# Editing a minibinder against CheD

The target was the probable chemoreceptor glutamine deamidase CheD from Pseudomonadota.

Target sequence: MNRHRPHSHRSKPASTQDQPDSVRRYRDPRFDAIAVKVFPGEHYVTSNPDEMLVTILGSCVAACIRDPLAKVGGMNHFMLPEAGGSGWDTASDSMRYGNVAMERLINDILVRGGMRQRLEIKVFGGGNVMKSTANIGHRNADFVEEYLAAESLPIAARHLRGHLPRRVHYFPITGRVMLLELARTEQEAVVRLERDYKSKIQVEPVAGSAELF

Starting binder sequence: MKKLIPGETYKLLTEEELSKFPKDFREAYNVAIGELKGLFDIKSVVAPSDSSLYVITEGGFVQKYSLNDEYKEI

Folding the sequences together gives this model.
Amino acid sequence: MNRHRPHSHRSKPASTQDQPDSVRRYRDPRFDAIAVKVFPGEHYVTSNPDEMLVTILGSCVAACIRDPLAKVGGMNHFMLPEAGGSGWDTASDSMRYGNVAMERLINDILVRGGMRQRLEIKVFGGGNVMKSTANIGHRNADFVEEYLAAESLPIAARHLRGHLPRRVHYFPITGRVMLLELARTEQEAVVRLERDYKSKIQVEPVAGSAELF
Amino acid sequence: MKKLIPGETYKLLTEEELSKFPKDFREAYNVAIGELKGLFDIKSVVAPSDSSLYVITEGGFVQKYSLNDEYKEI
Repeated sequence: MNRHRPHSHRSKPASTQDQPDSVRRYRDPRFDAIAVKVFPGEHYVTSNPDEMLVTILGSCVAACIRDPLAKVGGMNHFMLPEAGGSGWDTASDSMRYGNVAMERLINDILVRGGMRQRLEIKVFGGGNVMKSTANIGHRNADFVEEYLAAESLPIAARHLRGHLPRRVHYFPITGRVMLLELARTEQEAVVRLERDYKSKIQVEPVAGSAELF
Repeated sequence: MKKLIPGETYKLLTEEELSKFPKDFREAYNVAIGELKGLFDIKSVVAPSDSSLYVITEGGFVQKYSLNDEYKEI
């Protein structure tokens, strides 16, 4: 396995979704970077120092993880499905979805030469932006904190919960995060995006088991 | 060079049309379209000033570019 890749474009990272590159990528002169979007339910891992990972979070969470020595890092974007909905019978089933989202990101970093004891982890999102009686955002934030604690993976920084959506810009090679809290007038667009994501994952159970390497 | 009219709503522009606008508008426009493409159904853009751009989507507004944005470094 190649621990360090040359600074070049790839057709797709090993764990990418089926989005075309023209939809996923854009030049962002504000940060002098190639922005790579991480869509809901996806993760992306890179060793390219020109790439900046970008996601928009309402109630969803993102983990930003890198190995600073191996110069590899990535980001995910997920929420827990509702327990008792179609396809998800228990709270344990919902937590399994989150475990898989975390383990796919971490394992993809480890496969590319990362080491568990060196991981730097920052976590974001979990806002109370969905208009429901359950604080789904706080539940997502609780999950990611509890998962990392159970795996003995320390959190280097966090910006979680609250009432506003966030736009997160993560530089996986340096570990830098640039975060913008979005205005309340922008909240409805993010809630709609998250409702669409929620409806998709509610009916598609995650297959197989996941385990950190 | 086309003048930006504050508060004017612009539907999606071709590359040729966009090239006739000031650099700051072109940069904000390209970032806004780039970030939102594939995530939202983009209807139009509005520029309330020379330094900011809002995108109008089916689900509301998303501010994409402002010189006054206060990013937190974490």

All structures here were computer models, and the binding outcomes were predicted from them rather than measured.

## 1. E73Y

E73Y was predicted to be neutral, so the starting design remained the baseline. On the binder's last strand, E73 lay against target R176 and M178 and formed a salt bridge with the arginine. Tyrosine gave up the charge but touched both residues, suggesting that the salt bridge was dispensable.

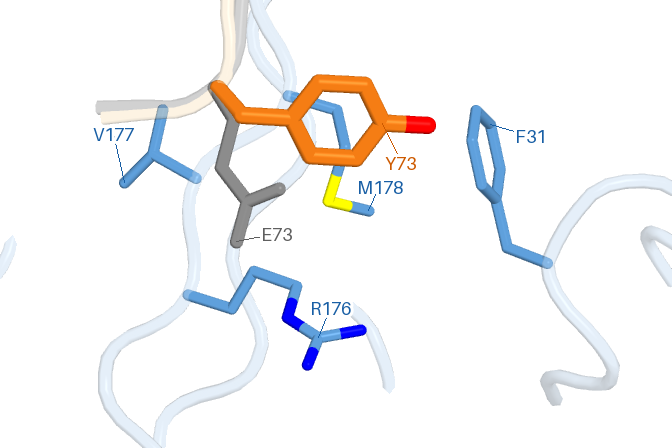
E73Y, with the old side chain in gray, the new one in orange, and target F31, R176, V177 and M178 in blue. Each close-up shows one of several predicted models, with close polar atoms joined by dashes; the description keeps to bonds found in a majority of the models.

## 2. E35D

Computed binding went down with E35D. From the binder's second helix, E35 rested against target Y26, formed a salt bridge with R167 and made a backbone hydrogen bond to target K37. Aspartate kept those polar links and added a hydrogen bond to Y26, but no longer packed against R167. Being one carbon shorter, it may have supplied the charge without enough reach. Glutamate stayed.

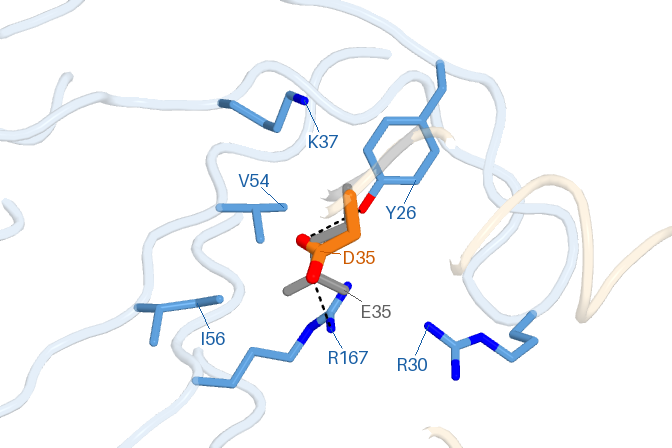
E35D among target residues including Y26, K37 and R167.

## 3. L13P

L13P left predicted binding about the same and was not kept. Neither residue made a consistent target contact from this binder loop. Proline restricts the backbone, but a loop away from the interface could apparently accommodate it.

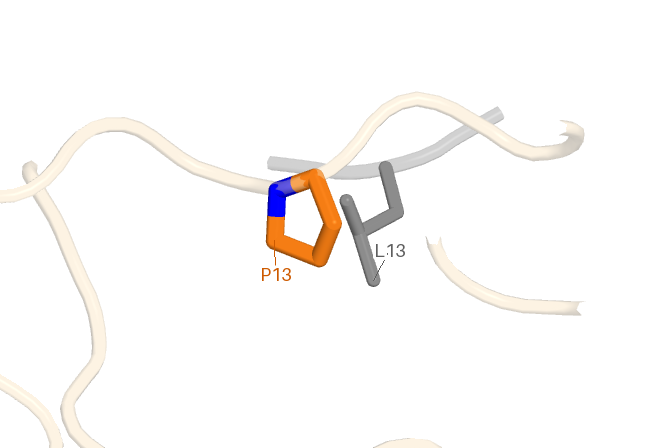
L13P, with no target residue near enough to be drawn.

## 4. G34L/F61N/I74L

The G34L/F61N/I74L design was expected to be a weaker binder and was dropped. In the binder's second helix, L34 added contact with target Y26. On the fourth strand, N61 met target E188 and A189, where phenylalanine had only grazed A189. At the binder's tail, L74 kept isoleucine's backbone hydrogen bonds but lost touch with target H159.

Binder F40 also gained contact with target V190. Added contacts evidently did not guarantee a gain, and no single edit could be blamed.

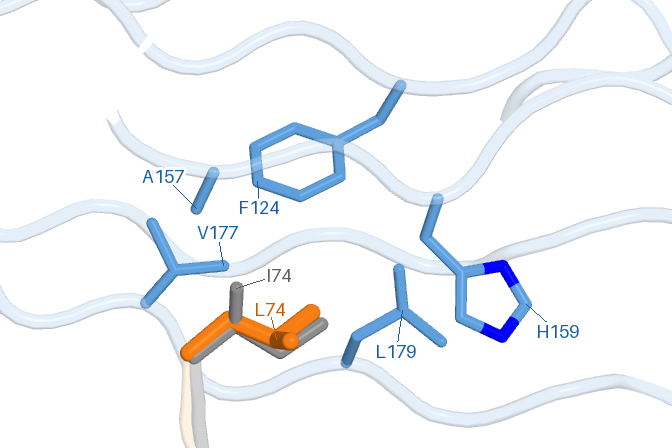
I74L beside target F124, A157, H159, V177 and L179.

## 5. V62F

Predicted binding held steady with V62F. Valine, on the binder's fourth strand, only brushed target E186, whereas the larger ring settled against E186 and A189 in a target helix. Meanwhile, binder E35 came close to the similarly charged target D28, which may have offset any benefit. The baseline was unchanged.

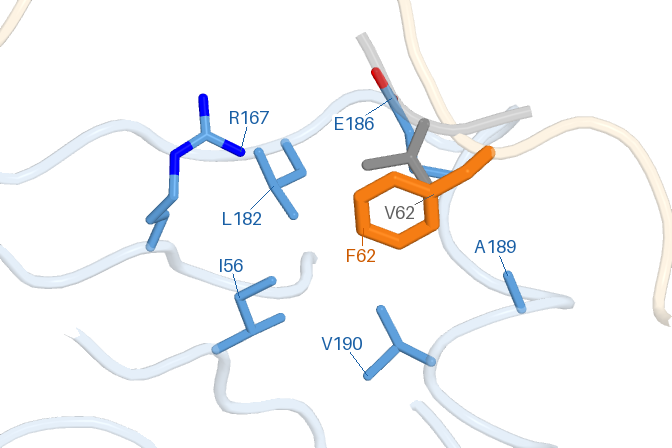
V62F with nearby target residues including E186, A189 and V190.

## 6. K37R

The binder edit K37R was predicted to be neutral and was not adopted. This loop lysine touched target V23 and made a backbone hydrogen bond to the target's own K37. Arginine preserved the charge and both interactions, and its extra hydrogen bond to the backbone of target S22 apparently added little.

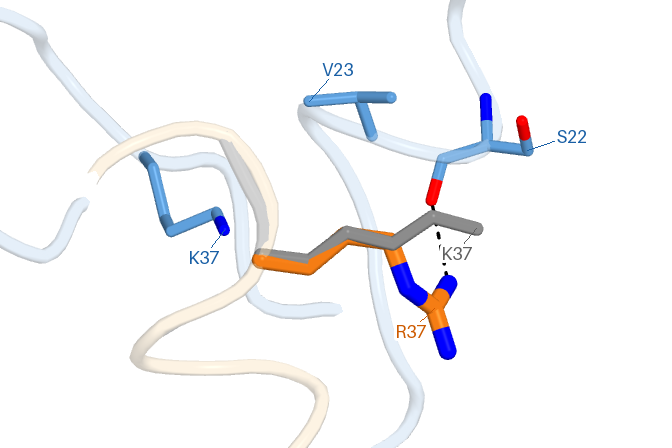
Binder K37R next to target S22, V23 and K37.

## 7. V31N

With V31N, computed binding fell sharply. Valine in the binder's second helix sat against target D28; asparagine touched R30 instead, and binder E35 ended up near the negative charge of D28. Asparagine is more polar than valine and costly to shield from water, so the loss of a compact nonpolar contact was a plausible cause. Valine stayed.

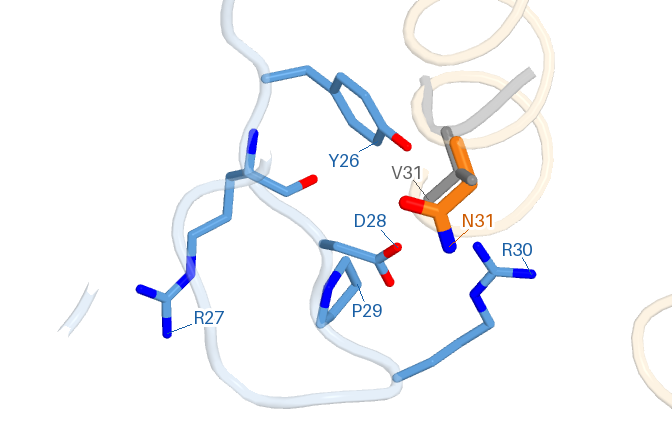
V31N alongside the target segment from Y26 to R30.

## 8. G38F/F61T/E73V

G38F/F61T/E73V was predicted to be deleterious and was discarded. The binder's loop glycine had only skimmed target V23 and F39, while F38 spread across target K37, V38, F39, V54, T55 and I56. Binder T61 made no lasting contact, and V73 still touched target R176 and M178 without the salt bridge.

Nearby, binder L39 traded target F39 and L193 for I56, and binder K37 lost its backbone hydrogen bond. The bulky ring may have displaced a well-seated loop, although its effect was not isolated.

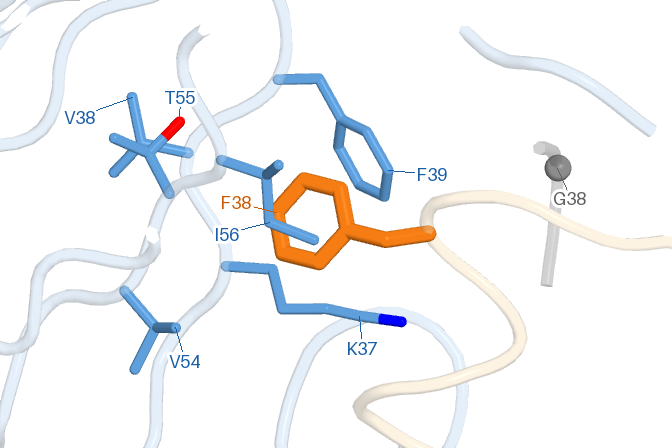
G38F, with the old binder overlaid on the new pose, beside target K37, V38, F39, V54, T55 and I56.

## 9. E58Q/K64M/D69E

Predicted binding was weaker for E58Q/K64M/D69E, so the baseline stood. Binder loop position 58 had no consistent target contact before or after. On the fourth strand, M64 replaced lysine's glancing contact with target R167 with a backbone hydrogen bond to E186. In the following loop, E69 stayed against target L180 and added salt bridges to R30 and R167. These seemingly favorable contacts did not explain the decline.

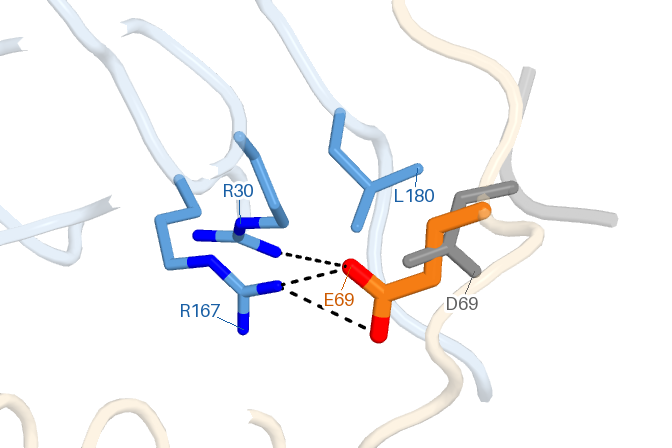
D69E with target R30, R167 and L180.

## 10. V31S/E35T/E73W

V31S/E35T/E73W was expected to be a much weaker binder and was set aside. Binder S31 replaced valine's packing against target D28 with a hydrogen bond and touched R30. T35 hydrogen-bonded to target Y26 but lost glutamate's links to target R167 and K37. W73 lay against target R176 and M178 with no salt bridge.

Elsewhere, binder L39 left target L193 and binder Y71 lost its hydrogen bond to R30, while binder Y65 and S66 gained hydrogen bonds. The result fit the earlier costs of a polar residue at 31 and a shorter one at 35, without separating them.

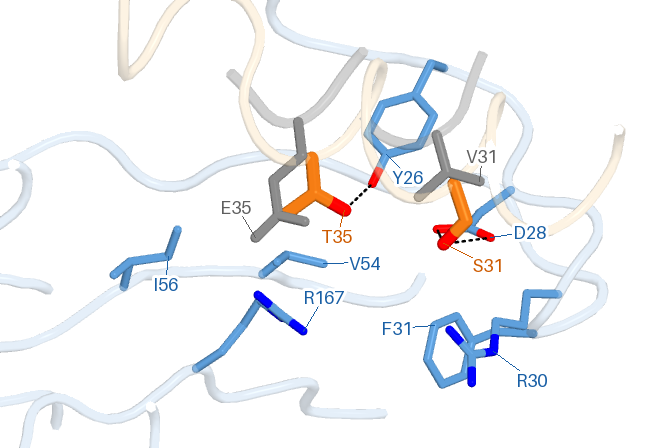
E35T and V31S near target residues including Y26, D28, R30 and R167.

## 11. V31M

V31M lowered computed binding and was not carried forward. Methionine extended valine's contact with target D28 to P29 and R30, so the contacts alone did not account for the loss. One possibility was that a long, flexible side chain paid too much to be held still against this target loop.

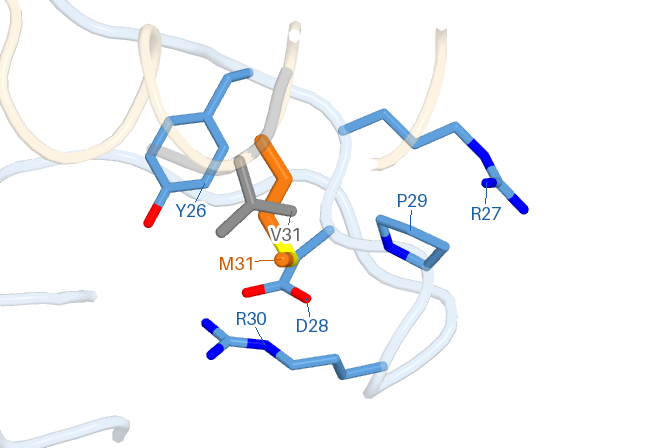
V31M facing target Y26, R27, D28, P29 and R30.

## 12. Q63L

Q63L was predicted to be beneficial, and this design became the baseline. Glutamine on the binder's fourth strand had made only marginal contact with target R167 and E186. Leucine nestled against E186 and A189 in the target helix. Its nonpolar side chain probably suited the alanine methyl group and the carbon portion of the glutamate, with no amide needing hydrogen-bond partners.

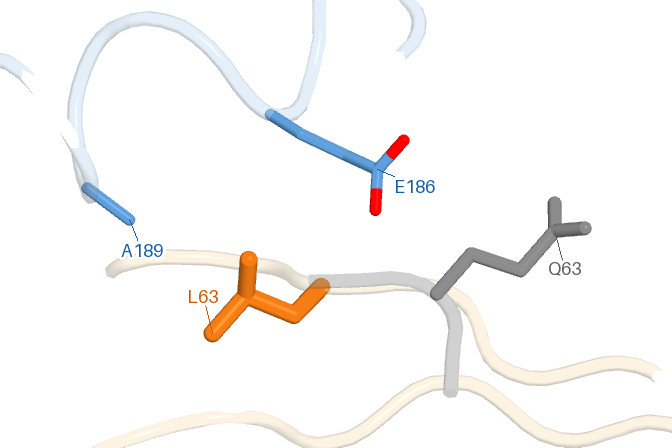
Q63L beside target E186 and A189.

## 13. E35D/L36D/Y65W

Adding E35D/L36D/Y65W made predicted binding far weaker. Binder D35 kept the salt bridge to target R167 and hydrogen-bonded to Y26, but lost its packing against Y26 and I56 and its backbone bond to target K37. Helix position 36 stayed at the fringe of the interface. On the fourth strand, Y65 had hydrogen-bonded to target R167, whereas tryptophan touched R30 instead.

Binder L63 also lost contact with target E186, and binder K72 lost its hydrogen bond to H159. E35D had been unfavorable alone, and further disturbance around R167 may have compounded that. None of these edits was kept.

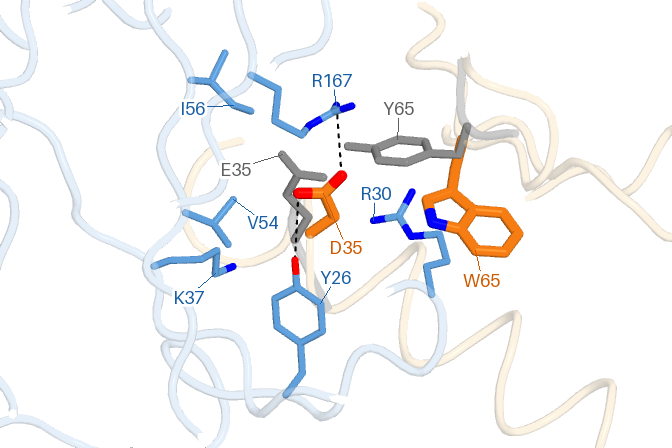
E35D and Y65W among target residues including Y26, R30, I56 and R167.

## 14. I74S

Computed binding was essentially unchanged by I74S. The binder's terminal isoleucine touched target F124, H159, V177 and L179. Serine retained only F124 from that packing, but preserved the backbone hydrogen bonds to target K122 and V177. This suggested that the backbone mattered more here than nonpolar bulk. The baseline kept isoleucine.

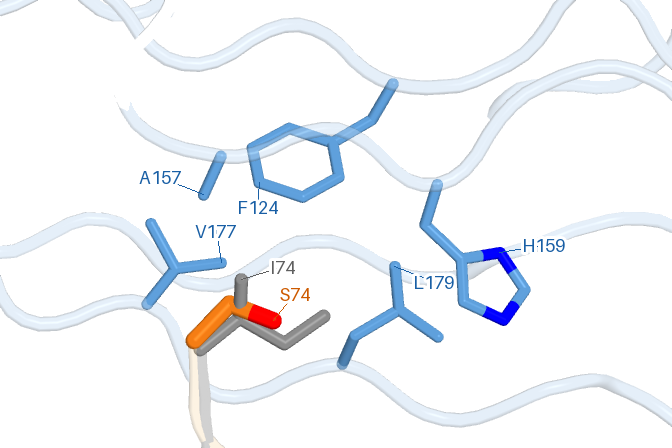
I74S with target F124, A157, H159, V177 and L179.

## 15. V31I/G59D/F61D

Computed binding went up with V31I/G59D/F61D, and all three edits joined Q63L in the baseline. Binder V31 had been touching target D28 and P29, and isoleucine reached R30 too. Loop residue D59 formed a salt bridge with target R192, where glycine had made no regular contact. D61 kept phenylalanine's contacts with target E188 and A189 and exchanged packing against R192 for a salt bridge.

The aspartates plausibly complemented the arginine's positive charge. Isoleucine touched the same residues as methionine had, but with a stiffer, branched shape. The contribution of each edit remained unknown.

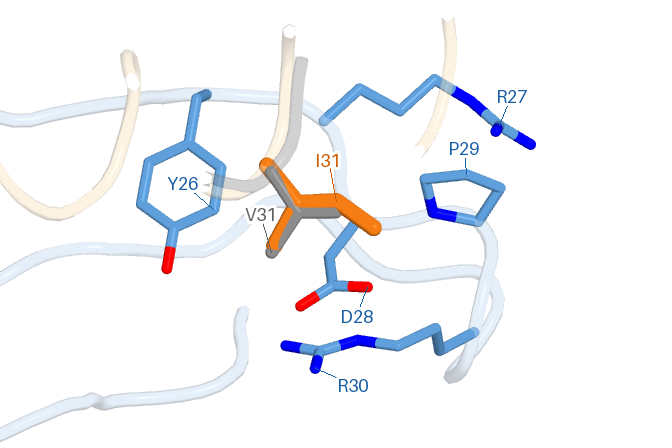
V31I against the target stretch from Y26 to R30.

## 16. L63F

L63F was predicted to be deleterious, so leucine stayed. Phenylalanine touched the same target residues, E186 and A189, and binder K37 regained contact with target V23, leaving no obvious explanation in the contacts. Since leucine had also outperformed glutamine, this site may have preferred a moderately sized nonpolar group to either an amide or a broad ring.

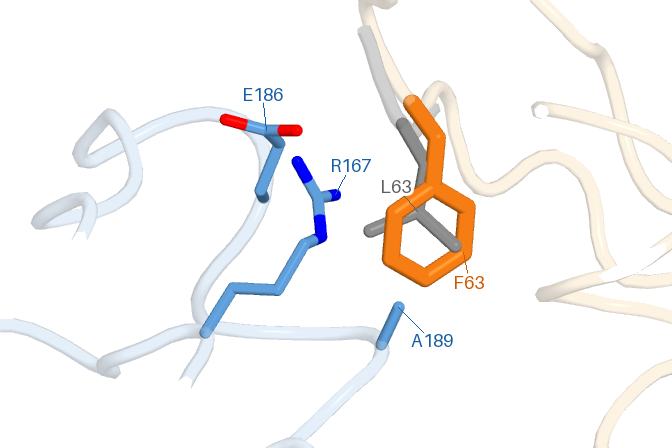
L63F near target R167, E186 and A189.

## 17. I31V/Y65R/K72F

The I31V/Y65R/K72F design was expected to be a weaker binder and was not retained. Binder V31 touched only target P29, losing D28 and R30. R65 formed a salt bridge with target E186, but put a positive charge beside R167, tyrosine's former hydrogen-bond partner. F72 kept the backbone pairing with target L179 and leaned against it, giving up lysine's salt bridge to E181.

Binder E27 and E35 lost contacts as well. Charge repulsion, the missing salt bridge or a less snug helix could each have contributed.

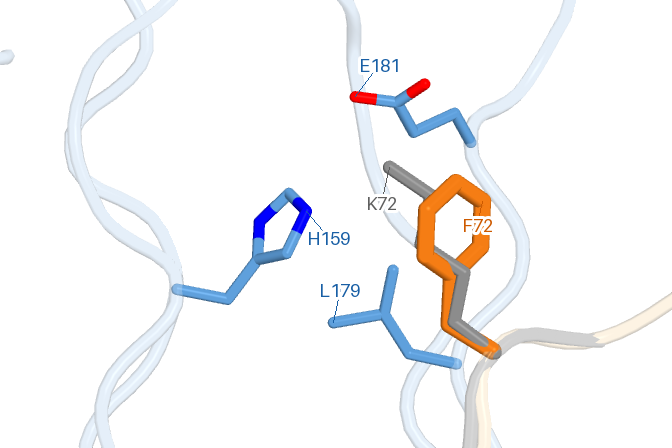
K72F beside target H159, L179 and E181.

## 18. V62Q

V62Q was predicted to be neutral and was left out. Binder V62 only grazed target T185 and E186, and glutamine added just a faint contact with A189. Together with V62F, this pointed to a tolerant position.

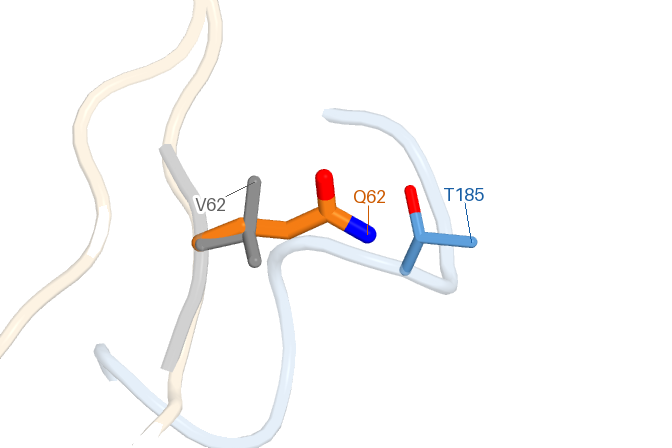
V62Q with target T185.

## The final design

The best design was number 15, carrying V31I/G59D/F61D/Q63L. Its predicted binding was far stronger than that of the starting binder, and its interface was modeled with confidence.

Final sequence: MKKLIPGETYKLLTEEELSKFPKDFREAYNIAIGELKGLFDIKSVVAPSDSSLYVITEDGDVLKYSLNDEYKEI

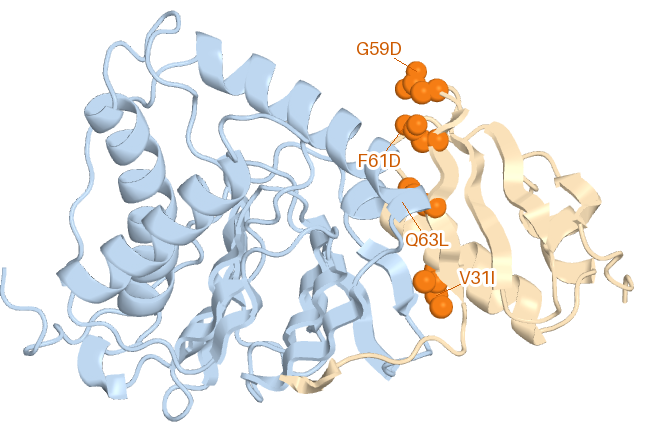
The final complex, with the target in pale blue, the binder in pale orange and side chains that differ from the start as orange spheres.

## What CheD wanted from a binder

In the binder's second helix, the predictions favored a branched nonpolar residue at 31, isoleucine or valine, against the target's D28 to R30 stretch. At 35 they favored glutamate, apparently for both its charge and its reach toward target Y26 and R167.

Along the target helix, leucine at binder position 63 was the only edit predicted to help on its own. The best model also placed aspartates at 59 and 61 beside target R192, though these arrived together with I31, and it kept binder Y65 hydrogen-bonded to target R167.

The binder's last strand paired with the target backbone at L179 and V177 through positions 72 and 74, and tolerated tyrosine at 73 or serine at 74. Binder L39 and F40 together covered target F39, A189 and L193, while binder Y71 lay among target F31, H169 and M178 to L180. Large nonpolar or aromatic groups looked well suited there, but alternatives were never tested.

The predictions argued against asparagine or methionine at binder position 31, a shorter side chain at 35 and phenylalanine at 63. More tentatively, because the evidence came from combined edits, they disfavored bulk at 38 and a positive charge next to target R167.